# Nanobody variants against a Thermococcus Nitrosopumilus output domain-containing protein

The target is a Nitrosopumilus output domain-containing protein from Thermococcus, or possibly one domain of it.

Target sequence: MMGEEILTILKGRYRFLRSVMDAIELTINRMGEESDPEKVYEIMKNFLGEFPTRRMLQEIADEKGLKIKVRTEEDAIAIIRHLQGL

Starting nanobody, numbered sequentially along the chain: EVQLVESGGGVVQPGRSLRLSCAASGFTFSDYLMHWVRQAPGKGLEWIGNIDSDGRTYYNPSLKSLVTISRDDSTNTLYLQMNSLRAEDTAIYYCARLDDDEPGREYWGKGTLVTVSS

A model of the two together, with the target as the first chain:
């Protein structure tokens, strides 16, 4: 699951992150839109805030060796799309 | 310097209500998304919900507690209204803000203890 992968990569840097990511995951599952990276980004942004969301996605990209610098919303969505296998 | 000070905790009976406050200083409060989190004895941190700069709120869908988050930007104060309290709501309650610039930096208050007990 994307939430577990984020927690593994971030190595516990945010103390309440597991609980937030569980809430994000449950929200995605209830809406039936897990495959739409734009809506996943919006949910993360709503629960965490825009800058924390982008920072977390940048760390995931770096850990996975992606050559993406997160400077815009589109960059962040591209990382989510990659994590989903799209 | 960023400061967050929670207050309003105490011992309350089951079924009662309680409103917690968080006084913020050292930053432009109205610009920031604010969080409430709690930690029950012997458990990990649990995210309760947030409120953004536009006043929109989002809550942890796994929580069964009856809570409402609000903010007053004119007094730099964040609120958590808790209703129909149960023993499982016993916890230290914290307000929190994430840092925009520093990865992994979080700003927390010292917390306020809520004990729900007969």
């Amino acid at each position: 699951m994307m939430g577990e992968e984020i927690l593994t990569i971030l190595k516990g840097r945010y103390r309440f992150l597991r609980s937030v990511m569980d809430a994000i995951e449950l929200t995605i599952n209830r809406m039936g839109e897990e495959s739409d990276p734009e809506k996943v980004y919006e949910i993360m942004k709503n629960f965490l805030g825009e800058f924390p969301t982008r920072r977390m996605l940048q760390e995931i990209a770096d850990e996975k060796g992606l050559k993406i610098k997160v400077r815009t919303e589109e960059d962040a969505i591209a990382i989510i799309r990659h994590l989903q296998g799209l | 310097e960023v400061q967050l000070v929670e207050s309003g905790g105490g011992v309350v009976q089951p079924g009662r209500s309680l409103r917690l406050s968080c006084a913020a200083s050292g930053f432009t409060f109205s610009d920031y998304l604010m969080h409430w989190v709690r930690q029950a004895p012997g458990k990990g941190l649990e995210w309760i919900g947030n409120i953004d700069s536009d006043g929109r709120t989002y809550y942890n869908p796994s929580l069964k507690s009856l809570v409402t988050i609000s903010r007053d930007d004119s007094t730099n104060t964040l609120y958590l209204q808790m209703n129909s309290l149960r023993a499982e709501d016993t916890a230290i309650y914290y307000c929190a803000r994430l840092d925009d610039d520093e990865p992994g930096r979080e700003y927390w208050g010292k917390g306020t203890l809520v004990t729900v007990s007969s």

All structures and outcomes here are computed, so each verdict comes from a predicted interface and not from an experiment.

## CDR2 and CDR3 backbone contacts

N50Y, in the binder's CDR2, is predicted to bind much more weakly than the starting design. The original asparagine hydrogen bonds to the backbone of target N46 and F47, while the tyrosine variant has no reliably modelled position on the target. A short amide probably fits against this backbone where a ring has no room. The starting design remains the current lead.

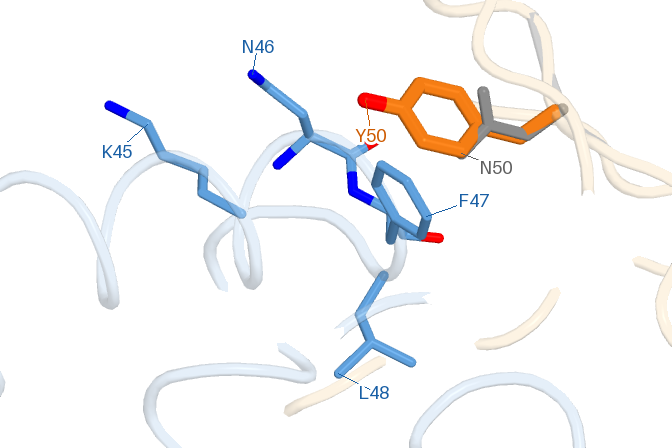
N50Y overlaid on the earlier pose near target N46 and F47, with the old side chain gray, the new one orange and target residues blue. These views use one predicted model apiece and draw its polar contacts as dashes; the text goes by what most predictions agree on, which may be fewer bonds.

G104I, in CDR3, is predicted to strengthen binding. Glycine offers only a backbone hydrogen bond to target Y14. Isoleucine keeps that bond, adds one from its backbone to target E59, and rests against target Y14, R55 and M56. Filling this space with a branched hydrocarbon plausibly outweighs the contacts that framework W47 loses with target F16 and S19. This variant becomes the current lead.

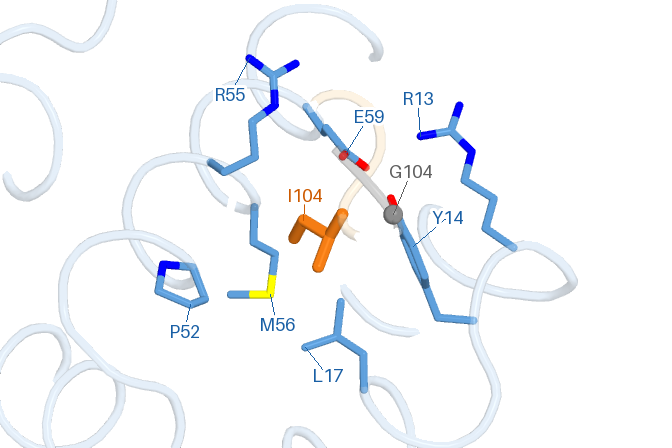
G104I among target Y14, R55, M56 and E59.

## CDR1 and CDR2 around target N46 and F47

L33Y+Y59F is predicted to leave binding about the same. In CDR1, L33 only grazes target residues 46 to 49, whereas tyrosine lies against target L48 and G49 and hydrogen bonds to the backbone of target K45. Binder position 59, in CDR2, hardly reaches target F47 with either ring. The added contacts bring no evident net benefit, and neither substitution is kept.

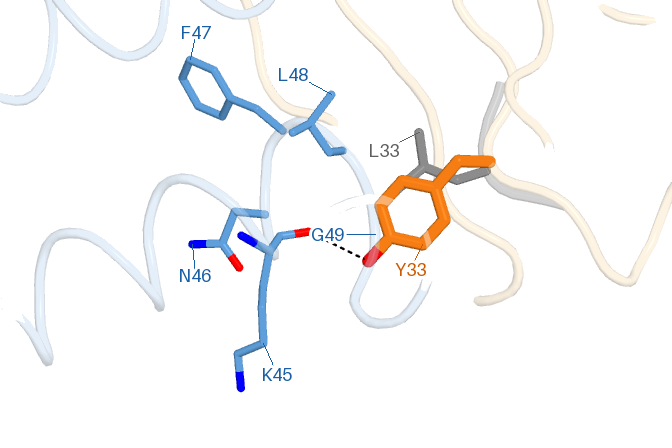
L33Y beside target K45, L48 and G49.

Y58I is predicted to impair binding relative to the current lead. This CDR2 tyrosine sits against target N46 and F47 and hydrogen bonds to the former. Isoleucine still touches both but has no polar group to make the bond, and binder N60 also loses contact with target A23. Hydrophobic contact alone seems insufficient here, so Y58 stays.

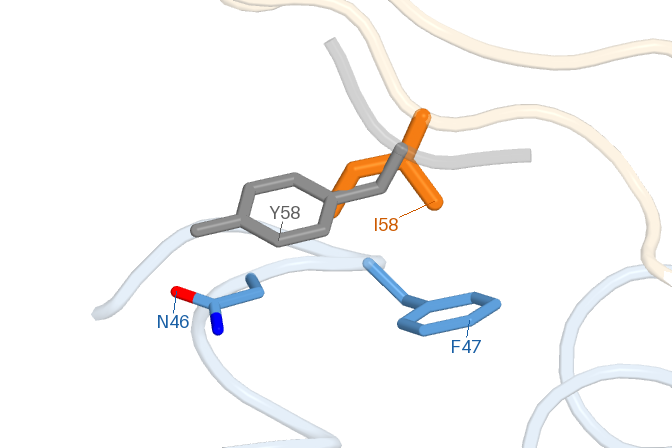
Y58I next to target N46 and F47.

With N50W, the nanobody is predicted to bind far more weakly. Tryptophan replaces the amide that bonds to the backbone of target N46 and F47, and no trustworthy pose emerges. Together with N50Y, this suggests that the site cannot accept a large aromatic side chain, even one able to donate a hydrogen bond.

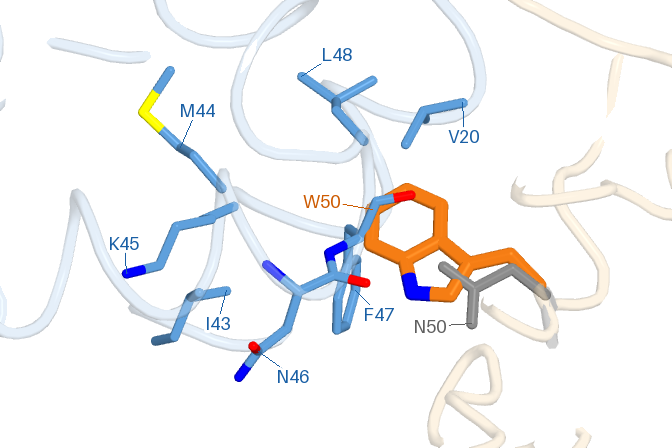
N50W superimposed on the earlier pose, near target V20 and residues 43 to 48.

H35Y, in CDR1, is predicted to weaken binding greatly. Histidine touches target F16; tyrosine keeps that contact, reaches target V20 and F47, and hydrogen bonds to the latter's backbone. Elsewhere, however, framework N60 loses target A23, and framework P61 loses target L26 and its backbone bond to target R30. The longer side chain may gain local contacts by disturbing how the framework sits. H35 is retained.

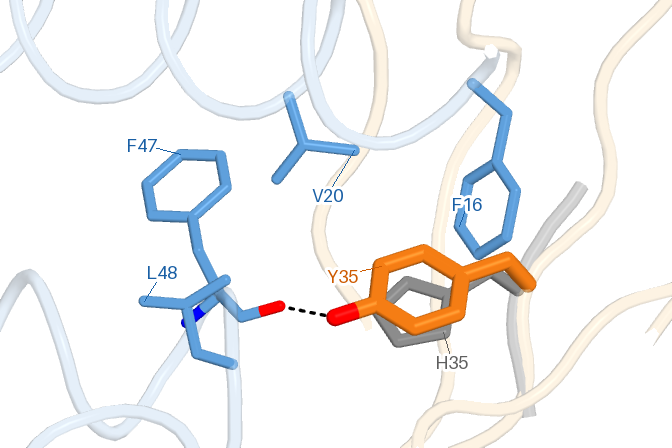
H35Y with target F16, V20 and F47.

H35V+Y58S is predicted to impair binding severely. The pair removes the histidine ring from target F16 and the tyrosine ring from target N46 and F47. The resulting complex is too uncertain for new contacts to be read. Smaller side chains probably leave gaps, although the blame cannot be divided between the substitutions. The current lead still carries only G104I.

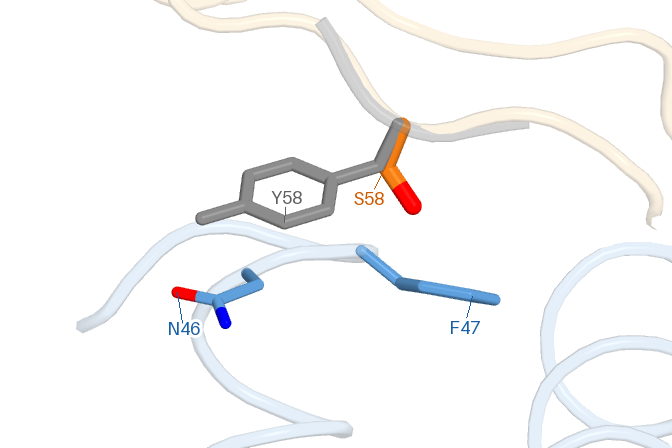
Y58S placed on the earlier pose beside target N46 and F47.

## The CDR3 loop and CDR2 position 58

E102D+E106Y, both in CDR3, is predicted to bind about as tightly as the current lead. D102 preserves the salt bridge to target R55 but sits near the like charge of target E59. Y106 still touches target F16, while giving up glutamate's contact with target Y14 and its hydrogen bonds to the backbone of target R15, F16 and L17. Either those bonds contribute little or other changes offset their loss. The pair is not carried forward.

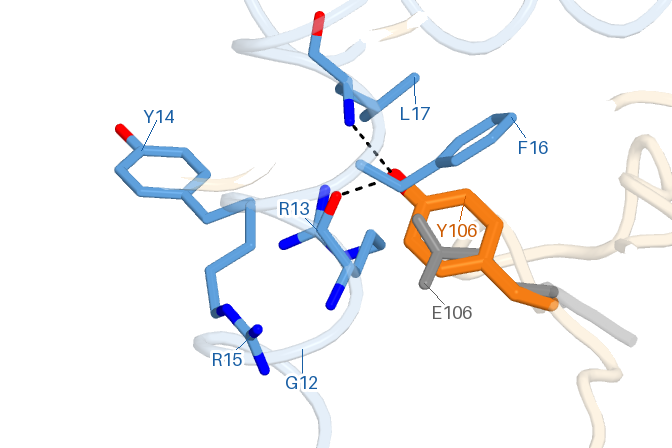
E106Y along target residues G12 to L17.

Y58H+P103K is predicted to bind more weakly. Histidine stays against target N46 and F47, with a hydrogen bond to the former's backbone. Binder position 103 makes only marginal contact as either proline or lysine, but its neighbors change: E102 loses its salt bridge to target R55, and I104 its backbone bond to target Y14. Either the smaller ring or a rearranged CDR3 could be responsible, and both substitutions are dropped.

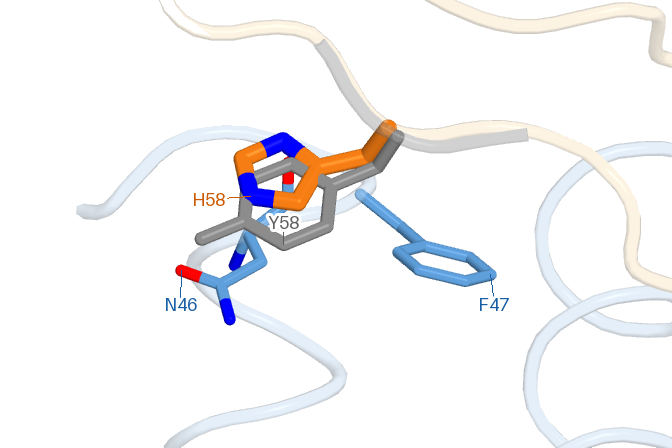
Y58H facing target N46 and F47.

Y58Q+D100F is predicted to weaken binding by a large margin. Glutamine lacks the hydrogen bond that Y58 makes to target N46. In CDR3, D100 touches target F51 and P52, and phenylalanine extends this to target L17, R55 and M56. Meanwhile binder L98 loses target P52, and I104 loses target M56 and its bond to target Y14. The new ring may compete with its own neighbors, though the change at binder position 58 could account for much of the loss.

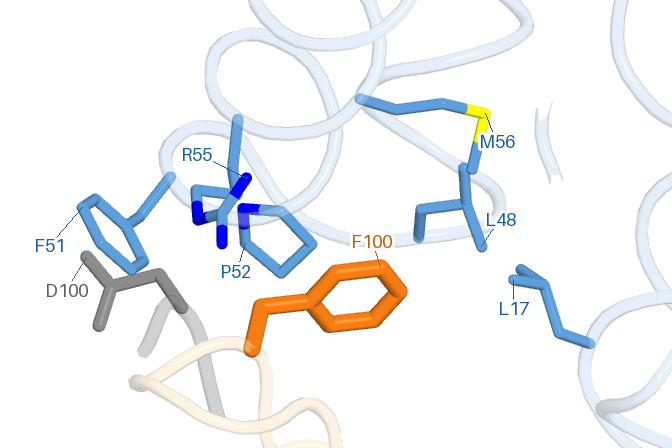
D100F amid target L17, F51, P52, R55 and M56.

L33F+D100L is predicted to impair binding. F33 settles against target L48 and G49, which the original leucine only skims. L100 keeps target P52 and trades target F51 for L17, L48 and M56. Again the loop's other contacts shift, with binder L98 leaving target P52 and I104 leaving target R55. More hydrophobic contact does not guarantee a better fit, although neither substitution is tested alone. The current lead is unchanged.

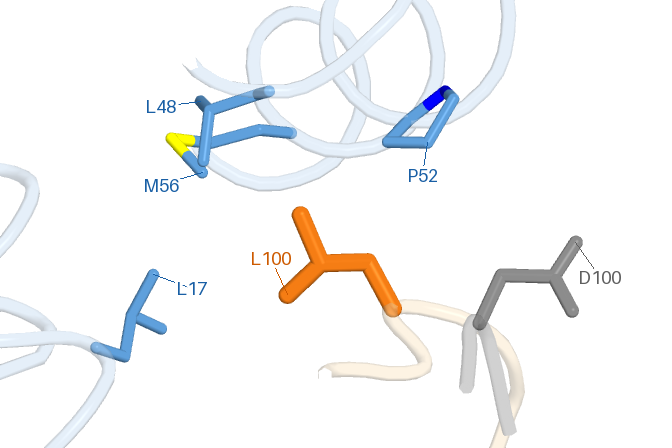
D100L near target L17, L48, P52 and M56, with the earlier binder overlaid on the new pose.

## CDR3 between target F16 and P52

E106L is predicted to improve binding. Glutamate touches target Y14 and F16 and bonds to the nearby backbone, whereas leucine lies against target R13 and F16 without those bonds. Binder L98 gains target L17, and I104 gains target P52 while losing target Y14. A likely explanation is that burying a carboxylate here costs more in lost hydration than its hydrogen bonds repay. E106L joins G104I in the current lead.

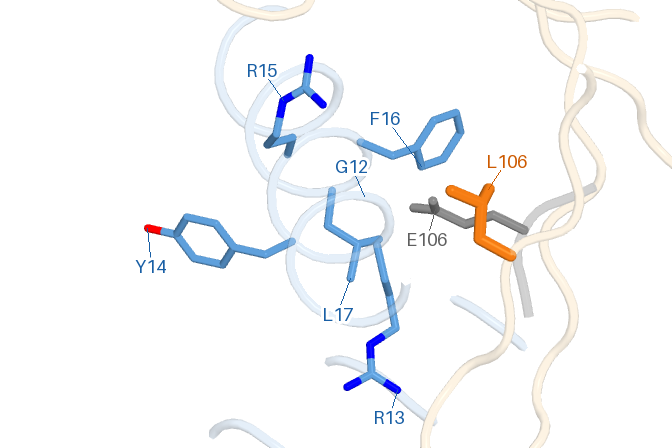
E106L beside target R13, Y14, R15 and F16.

D100L+D101L is predicted to bind much more weakly than this new lead. Both aspartates hydrogen bond through their backbones to target R55, and D100 also touches target F51 and P52. With leucines there, the nanobody cannot be placed with confidence. Leucine can make the same backbone bonds in principle, so the acids may matter for loop shape or for attraction to the arginine.

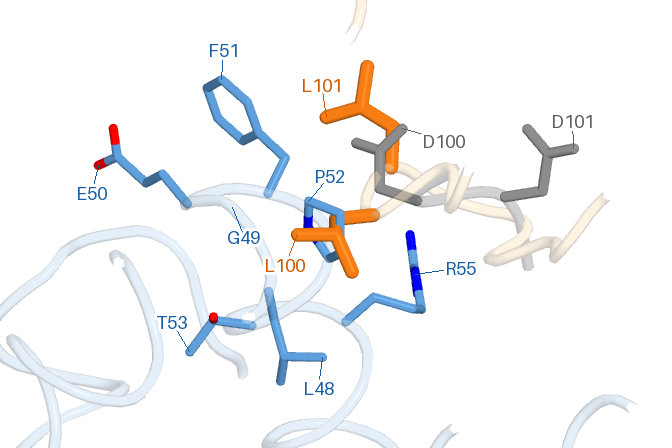
D100L+D101L mapped onto the earlier pose near target F51, P52 and R55.

L106Y is predicted to weaken binding sharply. Tyrosine keeps target F16 but exchanges target R13 for L17. Binder L98 loses target L17 in turn, and D100 comes away from target F51 and P52. Accommodating the hydroxyl may displace the loop. The earlier neutral result with Y106 is a different comparison, made against glutamate and alongside E102D. Leucine remains in the current lead.

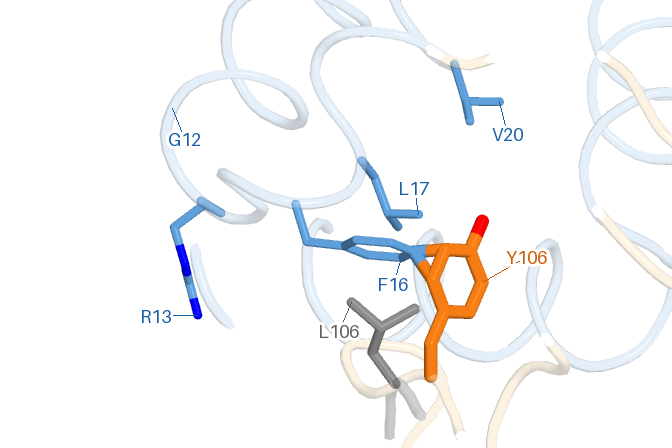
L106Y with target R13, F16 and L17.

D100E is predicted to impair binding heavily. Aspartate sits by target F51, P52 and R55, but glutamate touches and hydrogen bonds to target S19 in a shifted pose. Binder E102 loses its salt bridge to target R55, and I104 loses target P52 and E59. Because the charge is unchanged, side-chain length appears to matter: even an extra methylene can alter the modelled docking. D100 stays.

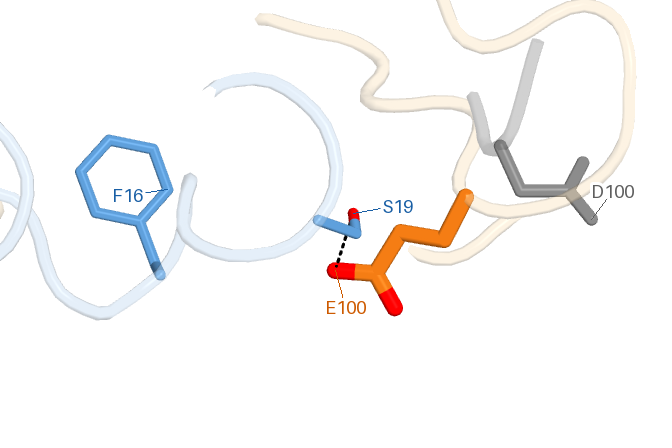
D100E near target F16 and S19, with the earlier binder superimposed on the new pose.

P103T+L106F is predicted to bind more tightly than the current lead. Threonine only brushes target R13, which proline contacts more fully, while phenylalanine keeps target R13 and F16 and adds target G12. Binder L98 gains target R13, and D100 moves from target P52 and R55 toward G49 and E50. A ring without tyrosine's hydroxyl may suit this patch, and removing proline may let the loop resettle, but their contributions cannot be separated. Both are kept.

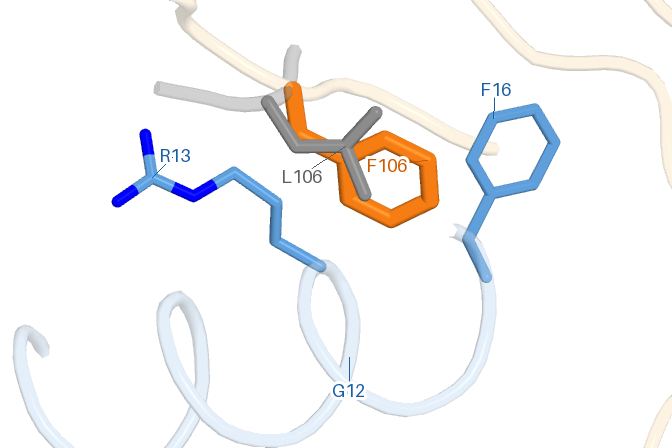
L106F against target G12, R13 and F16.

## The whole interface

The best design overall is P103T+G104I+E106F relative to the starting nanobody, and it is predicted to bind much more tightly than that design.

Final sequence: EVQLVESGGGVVQPGRSLRLSCAASGFTFSDYLMHWVRQAPGKGLEWIGNIDSDGRTYYNPSLKSLVTISRDDSTNTLYLQMNSLRAEDTAIYYCARLDDDETIRFYWGKGTLVTVSS

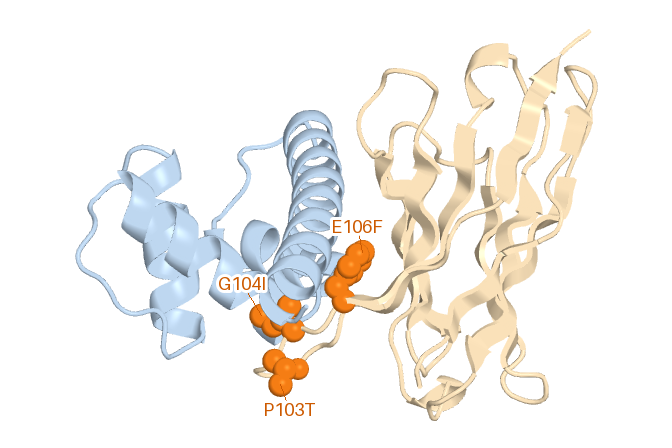
The final complex, with the target pale blue, the binder pale orange and the side chains that differ from the start as orange spheres.

The predictions favor a largely nonpolar surround for target F16, supplied by binder H35, V37, W47, A96, L98 and F106. The framework takes a substantial part, with W47, N60 and P61 following the target helix from F16 to R30, and Q39 and L45 meeting target R15, though none of these positions is varied here.

In CDR3, the favored residues are isoleucine at 104, which ends up against target F51, P52 and R55, and a nonpolar side chain at 106: leucine, or better still phenylalanine paired with T103. Around target N46 and F47, the predictions prefer hydrogen bonding from the binder's small N50 amide and from Y58, which also supplies a ring for packing. They likewise favor keeping histidine at binder position 35 and the short aspartate at 100.

The binder changes to avoid, on these predictions, are large aromatics at 50, tyrosine at 35 or 106, and glutamate at 100. Every variant that replaces Y58 or puts a hydrophobic residue at 100 also fares worse, although most of that evidence comes from paired substitutions.